Designing a minibinder for a Thiothrix HPt domain

The binder covers a largely helical surface of an HPt domain-containing protein from Thiothrix. Isoleucine, methionine and phenylalanine side chains form a hydrophobic patch there, bordered by acidic residues and by a stretch bearing histidine, lysine and serine.

Target sequence: MTAHSPINATTYAELQEIMADEFAEIIDFFITDTESSLKLLQHCVDTQDSAQVGTICHKLKSSSKIIGAFELAEFTRLLEDYKDHQNQTAAALHISQMREEFSRVLTWLKQQPAIA

Starting minibinder, 94 residues: MKTIKENKKEALALIEALVEKFKTYEEVKAEVVLAEKDGKPAVDLRVKIDEPFVNFIAEKFGKQIGKLFLKGDLERVKTVLKLLEEFIDNAVEN

Computed backbone of the complex, before any changes:
């Protein structure tokens, strides 16, 4: 079992307090949108569409930061650089890191009382 | 030191400034509508963008800013406005 939290608890709790009854919808949308975006990102990496990878990553980075998923945001930032260097090996690593980290985020979110 | 009336005045100024910034973006439609709720001054901050996830989040932030404005909660209005600004700026940037 990993002791490391994929979401910053302080950031998450502040968003929950500020958004009140809107919070659950924001988290649900984040999950659905990120799942769809990861599928599209994988396709764009496979077809070497580095510009589209950059566009999608830029938006996901912001979404991840909003909920406190800072490690996911960092891997997303690293994949975003694919638009500049076009290194296929690096992109394959970074998309794999994003998928693994998102899985950790999902597990953590499902353990929270307001989500479960 | 500040009263609820003073907080609302400052909050409205910050909302209006952000709306004027967002109006410079072709991709964004933004307005603040002055309103009334239960006899008290209220605002309806509307931000629209042609990207579904960003638009959904902007709508939720706008609703929350309206609730916080009604309470005169200046510091939380500032926090939500900062988050909204960052989110929209990132969305319109390539």
């Amino acid at each position: 079992m990993t002791a490391h939290s994929p979401i910053n608890a302080t950031t998450y709790a502040e968003l929950q307090e500020i958004m009140a009854d809107e919070f659950a919808e924001i988290i649900d949308f984040f999950i659905t949108d990120t799942e769809s975006s990861l599928k599209l990102l994988q396709h764009c990496v496979d077809t070497q569409d580095s510009a589209q990878v950059g566009t999608i990553c830029h938006k996901l980075k912001s979404s991840s930061k909003i909920i406190g998923a800072f490690e996911l945001a960092e891997f997303t930032r690293l994949l975003e650089d694919y638009k500049d260097h076009q290194n296929q090996t690096a992109a394959a690593l970074h998309i794999s890191q994003m998928r693994e980290e998102f899985s950790r985020v999902l597990t953590w979110l499902k353990q929270q009382p307001a989500i479960a | 030191m500040k009263t609820i009336k003073e907080n609302k005045k400052e909050a409205l100024a910050l909302i209006e400034a952000l709306v004027e910034k967002f109006k410079t973006y072709e991709e964004v439609k933004a307005e603040v509508v002055l309103a009334e709720k239960d006899g008290k001054p209220a605002v309806d901050l509307r931000v629209k963008i042609d990207e579904p996830f960003v638009n959904f989040i902007a709508e939720k932030f706008g609703k929350q800013i309206g609730k916080l404005f009604l309470k005169g909660d200046l510091e939380r209005v500032k926090t939500v406005l900062k988050l909204l600004e960052e989110f929209i700026d990132n969305a319109v940037e390539n």

Every structure described here, and every gain, loss or tie, is computed rather than measured. Each round mutates the current lead, initially the starting binder, and mutations carry forward only when the variant ranks higher.

1. Binder loop residue E93 only grazes target H58, so what does E93A do? The ranking stays about the same. A93 makes a backbone hydrogen bond with H58, while binder E51 comes near the like charge of target D33. These effects may cancel, or each may be small.

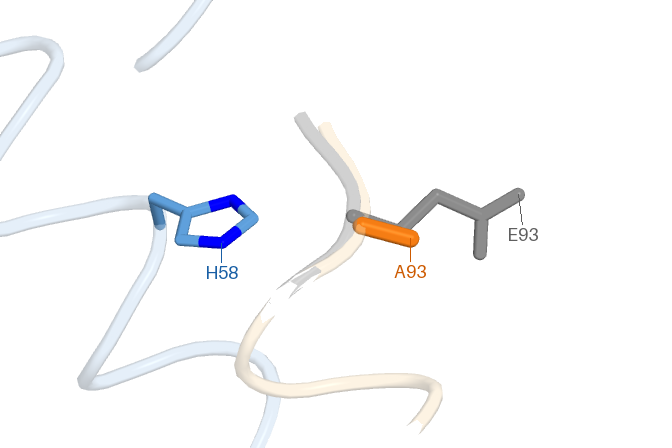
E93A beside target H58, with the old binder laid onto the new pose, the old side chain gray, the new one orange and the target's residues blue. These views use one predicted model apiece and draw its polar contacts as dashes; some don't hold up in repeat predictions, and the text doesn't count them.

2. Binder F56, in helix 2, rests against target E25 and F29. How does F56H fare? Predicted binding is essentially unchanged. H56 keeps only the F29 contact, while binder K63 gains a salt bridge to target E22 and binder N90 a backbone hydrogen bond with target S62. A smaller, more polar ring seems adequate here.

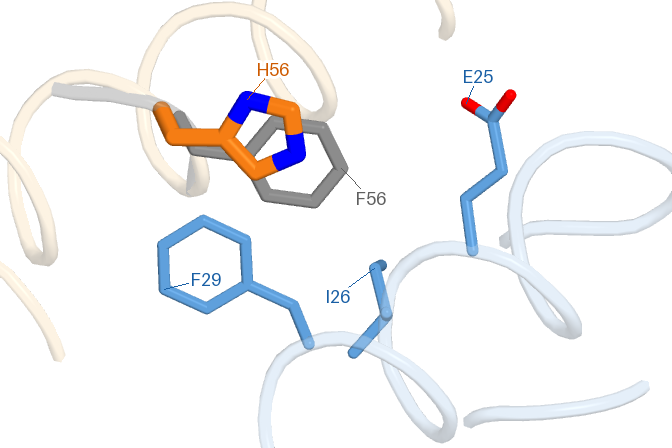
F56H with target E25, I26 and F29.

3. In helix 2, binder K60 lies along target E22, E25 and I26, forming salt bridges with the glutamates, and binder F61 touches target M19. What follows from K60D with F61W? The variant ranks level with the current lead. D60 loses the salt bridges and touches M19, while W61 spreads over target L15, I18 and M19. Broader hydrophobic contact may offset the loss, or the bridges may contribute little.

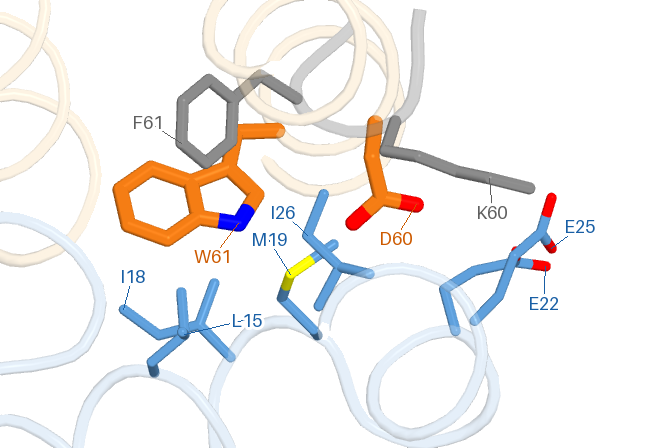
K60D and F61W with target L15, I18, M19, E22, E25 and I26.

4. Binder Q64, also in helix 2, contacts target I18 and M19 and hydrogen-bonds to the I18 backbone. What if Q64M is combined with K60E at the salt-bridging lysine? Predicted binding is weaker. E60 touches M19 but sits near the negative charge of target E22, and M64 touches I18 without a hydrogen bond. Repulsion, the missing bond or both could outweigh the contacts gained elsewhere.

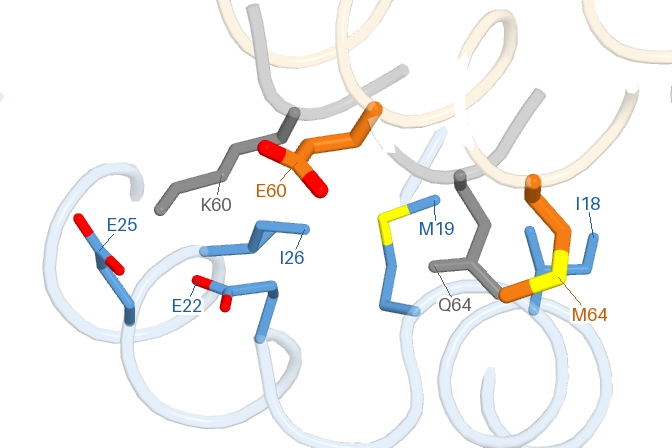
K60E and Q64M with target I18, M19, E22, E25 and I26.

5. What does F61W do alone, where the phenylalanine touches target M19? It leaves the ranking about where it was. W61 reaches target I18 as well as M19, and binder F53 and I57 pick up target I66. Extra contact evidently need not improve predicted binding.

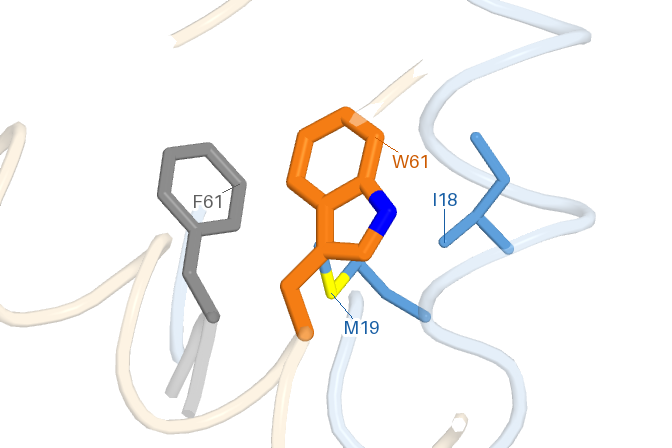
F61W with target I18 and M19.

6. How does F56L compare with the phenylalanine that lies on target E25 and F29? The two rank alike. L56 retains F29, and binder K63 pairs with target E22. As with histidine, the result suggests that this position does not need a phenyl ring.

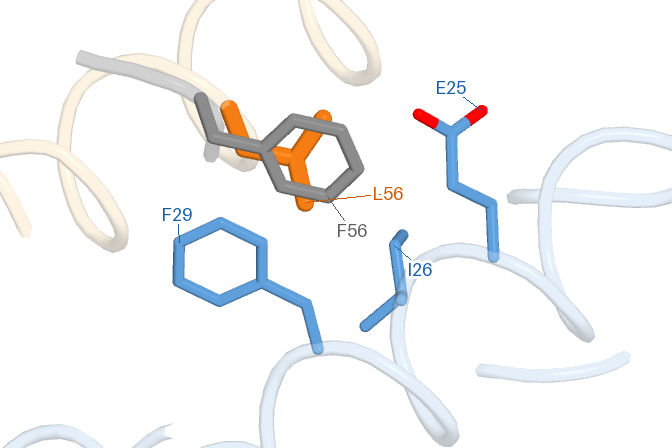
F56L with target E25, I26 and F29.

7. K60L removes the binder charge that pairs with target E22 and E25. What is the effect? Predicted stability hardly changes. L60 lies against target E25 and I26, binder F61 reaches target I66, and binder K63 takes up a salt bridge with E22. Retained packing and the neighboring lysine may compensate.

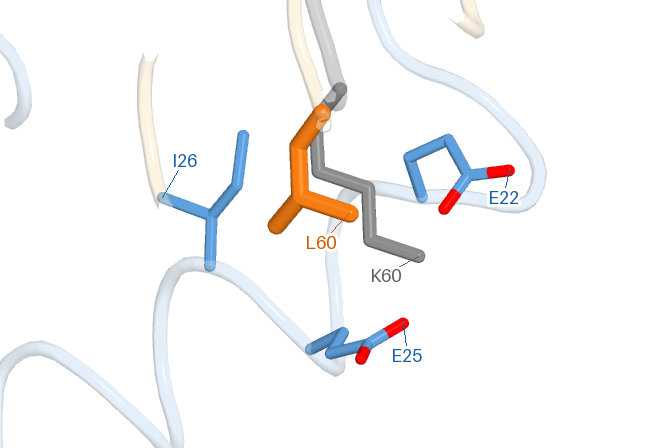
K60L with target E22, E25 and I26.

8. What happens when E93K reverses the charge of the loop residue that brushes target H58? There is no clear change in rank. K93 is just as loosely associated with H58, and binder K63 again pairs with target E22. The side chain at 93 is probably too peripheral to matter much.

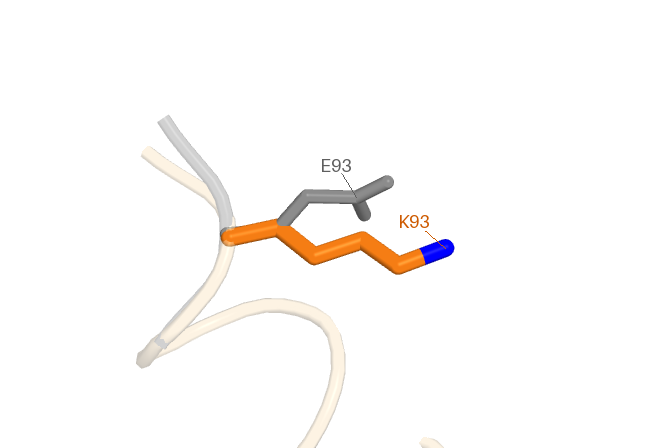
E93K, with the old binder laid onto the new pose and no target residue near enough to draw.

9. Binder F53, in helix 2, contacts target F29, F30, D33 and S63, while binder F87, in helix 3, contacts target S62 and I66. How do F53Y and F87I fare together? They roughly tie with the current lead. Y53 keeps F29 and S63, and I87 keeps I66, so the remaining packing apparently suffices.

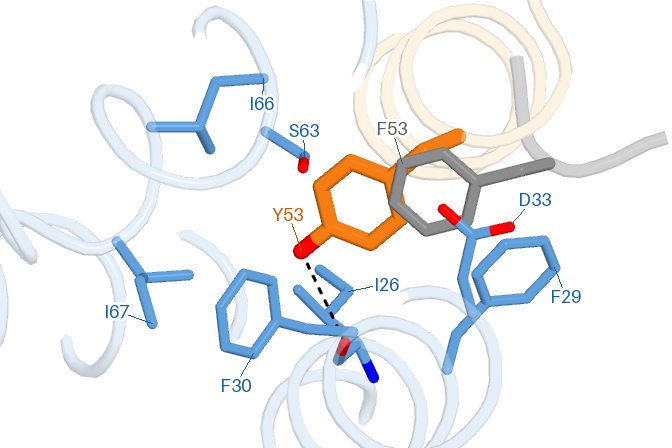
F53Y with target I26, F29, F30, D33, S63, I66 and I67.

10. Binder T79, in helix 3, makes only glancing contact with target E14 and I18. What does T79V bring? Predicted binding stays much the same. V79 settles against I18 and binder F61 gains target L15, but exchanging a hydroxyl for a methyl group may bury too little extra surface to count.

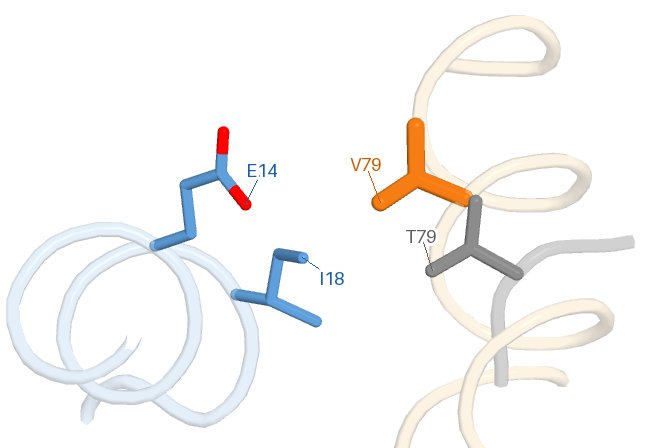
T79V with target E14 and I18.

11. Binder L68, in helix 2, has no lasting contact with the target. What comes of L68Y? It ranks higher and becomes the current lead. Y68 lies against target I18 and hydrogen-bonds to its backbone. Binder R76 also gains I18, and binder K63 pairs with target E22. Tyrosine probably helps by combining a longer reach with a hydroxyl that can bond to exposed backbone.

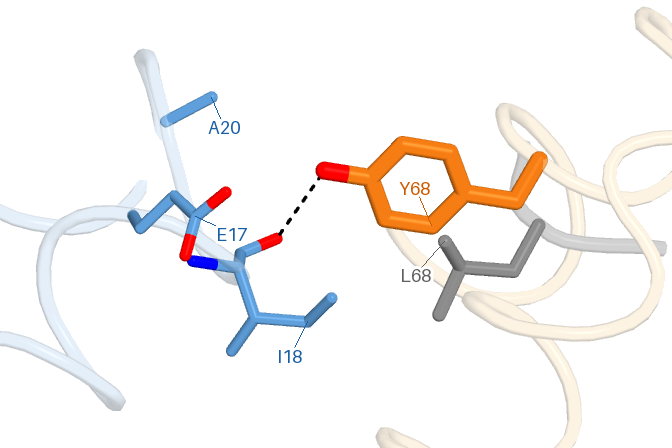
L68Y with target E17, I18 and A20.

12. In helix 3, binder K82 makes no consistent target contact, while binder F87 rests on target S62 and I66. What do K82R and F87A do? Predicted binding is far stronger, and both join the current lead. R82 forms a salt bridge with target E14, and A87 still touches I66. Binder F53 and F56 gain target I26, and F53 also gains I66, although some contacts with polar target residues disappear. The new charge pair may help, and removing bulk may let the helices seat better, but neither mutation is tested alone.

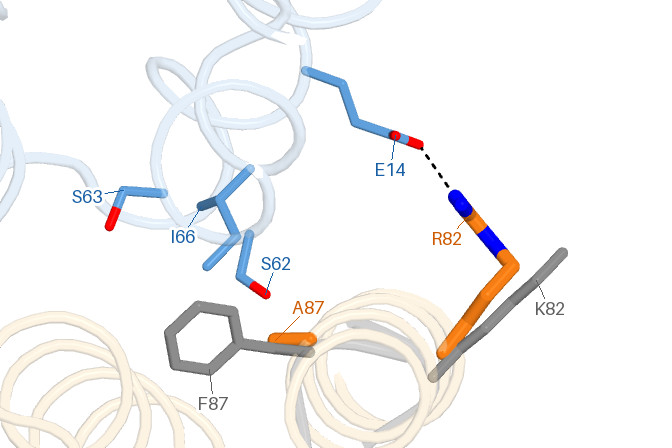
F87A and K82R with target E14, S62, S63 and I66.

13. Binder K67, in helix 2, now only skims target A20, and binder T79 sits against target E14 and I18. How does K67I with T79F compare? The pair is predicted to destabilize the complex. Binder I67 makes no lasting target contact, F79 keeps the threonine's partners, and among other shifts binder Y68 loses its hydrogen bond to the I18 backbone. The bulky ring may disturb that region, though losing a positive charge near an acidic surface could also contribute.

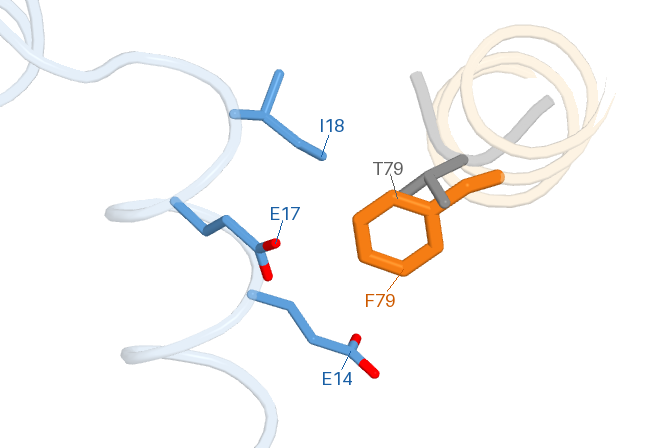
T79F with target E14, E17 and I18.

14. Binder F53 now nestles among target I26, F29, F30, S63 and I66. What is the result of F53L? The variant ranks far lower. L53 touches target F29, D33 and S63 but loses I26, F30 and I66, and binder F56 also loses I26. Leucine probably cannot fill this hydrophobic site as an aromatic ring can, consistent with the tolerance of tyrosine in round 9.

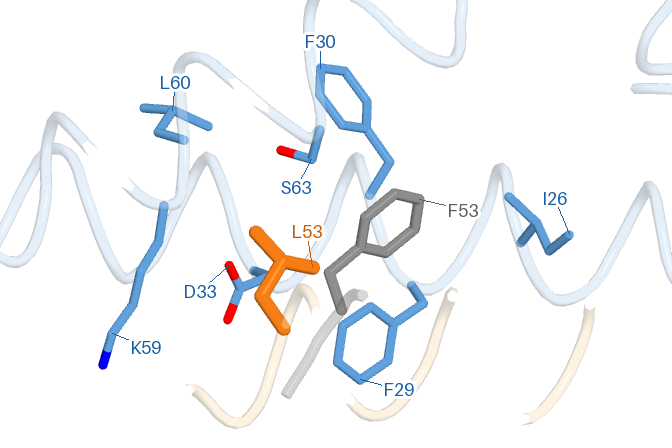
F53L with target I26, F29, F30, D33, K59, L60 and S63.

15. Binder loop residue D50 has marginal contact with target K59. Does D50Q shift the ranking? Not appreciably. Q50 has no steady partner on the target, which suggests that the aspartate's charge contributes little.

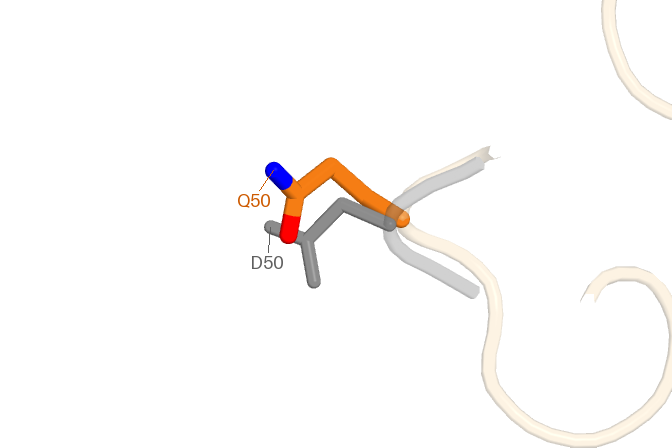
D50Q, with no target residue near enough to draw.

16. What about D50E, which lengthens the acidic side chain that grazes target K59? Predicted stability is again about equal. E50 makes no lasting target contact despite its reach, so this position seems to lie outside the working interface.

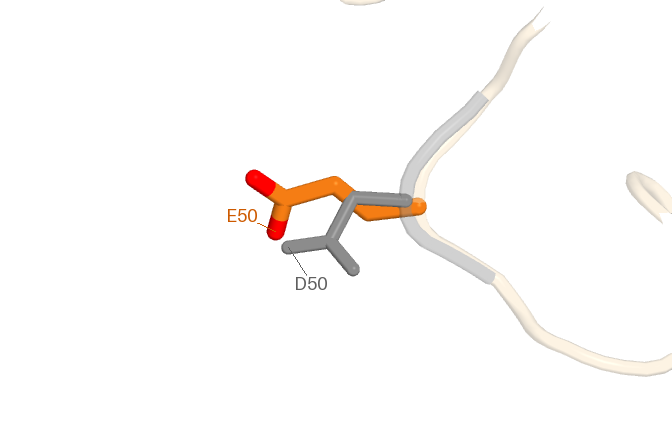
D50E, with no target residue close enough to show.

17. Binder R76, in helix 3, forms a salt bridge with target E17 and leans on target I18. How does R76M fare? It weakens predicted binding. M76 loses the bridge and scarcely reaches I18, and binder Y68 loses its packing there too. Arginine likely supplies both a complementary charge and support for the contacts around I18.

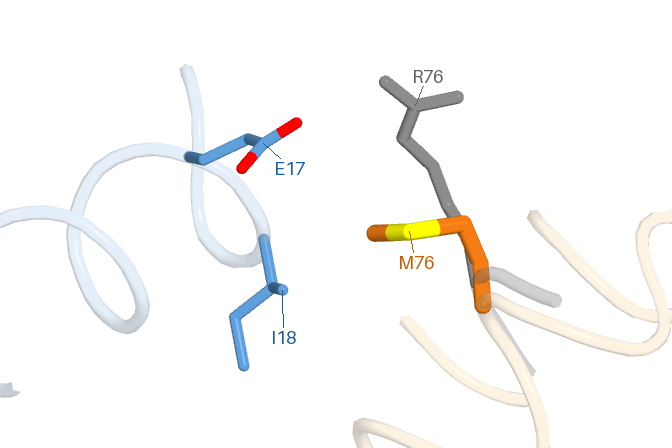
R76M with target E17 and I18.

18. Binder V80, in helix 3, also lies against target I18. What happens with V80G? It is predicted to stabilize the complex and enters the current lead. G80 hardly touches I18, but binder F61 now reaches it, and binder I57 and K60 gain target M19, while binder T79 loses target E14. Glycine usually costs helix stability, yet here the freed space may let neighboring side chains fit more closely.

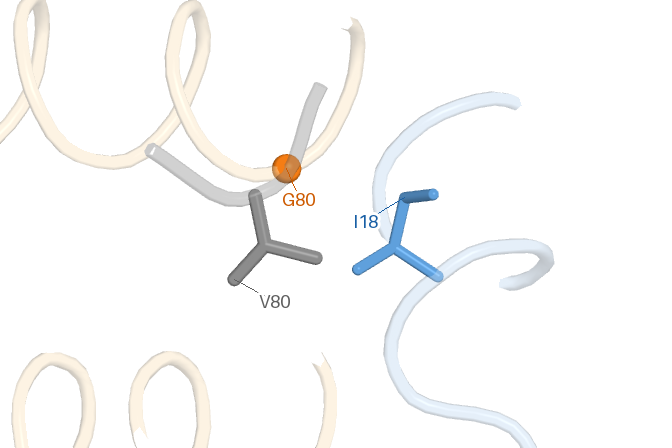
V80G with target I18.

19. Binder K63, in helix 2, lies against target E22 and forms a salt bridge with it. What does K63S do? It ranks about the same, so the lysine stays. Binder S63 has no steady target contact, and binder Q64 loses its hydrogen bond to the backbone of target M19. The bridge may be dispensable because binder K60 also pairs with E22.

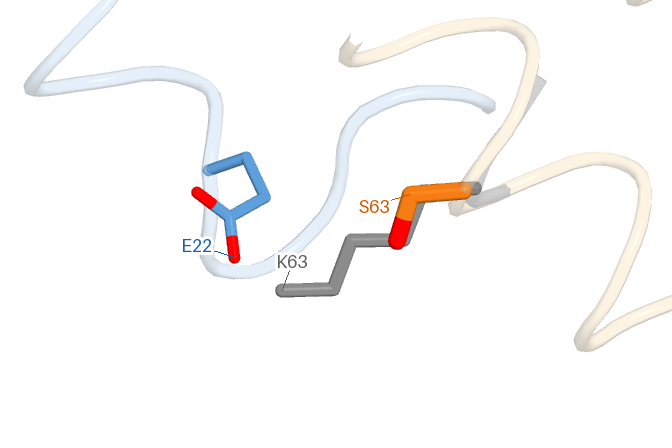
K63S with target E22.

The best design is the lead from round 18, carrying L68Y, V80G, K82R and F87A. It ranks far higher than the start, and its interface is predicted with confidence.

Final sequence: MKTIKENKKEALALIEALVEKFKTYEEVKAEVVLAEKDGKPAVDLRVKIDEPFVNFIAEKFGKQIGKYFLKGDLERVKTGLRLLEEAIDNAVEN

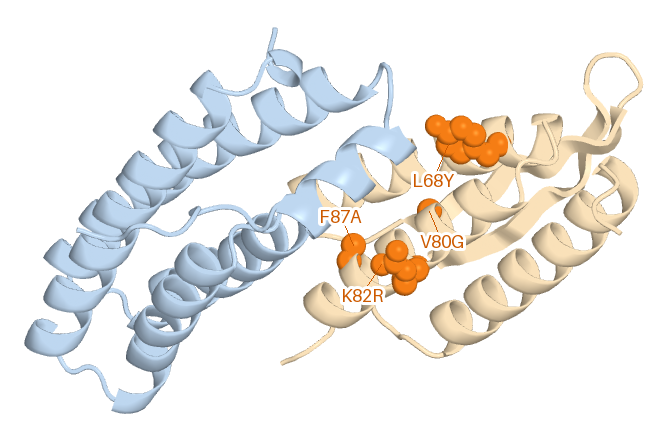
The whole final complex, with the target pale blue, the binder pale orange and the side chains that differ from the start as orange spheres.

The predictions favor an aromatic ring at binder position 53, set among target I26, F29, F30 and I66. They also favor covering target I18 and M19 with binder I57, F61, Q64 and Y68, with the glutamine and tyrosine hydrogen-bonding to the target backbone. At the acidic border, binder R76 pairs with target E17 and binder R82 with target E14. Small residues at binder positions 80 and 87 appear to leave room for close packing, although A87 and R82 are supported only as a pair.

Binder positions 50, 56, 61, 63 and 93 tolerate the substitutions tried, and position 60 accepts leucine. The predictions disfavor leucine at 53, methionine in place of the arginine at 76, and the combinations K60E with Q64M and K67I with T79F, each of which costs hydrogen bonding to the backbone of target I18.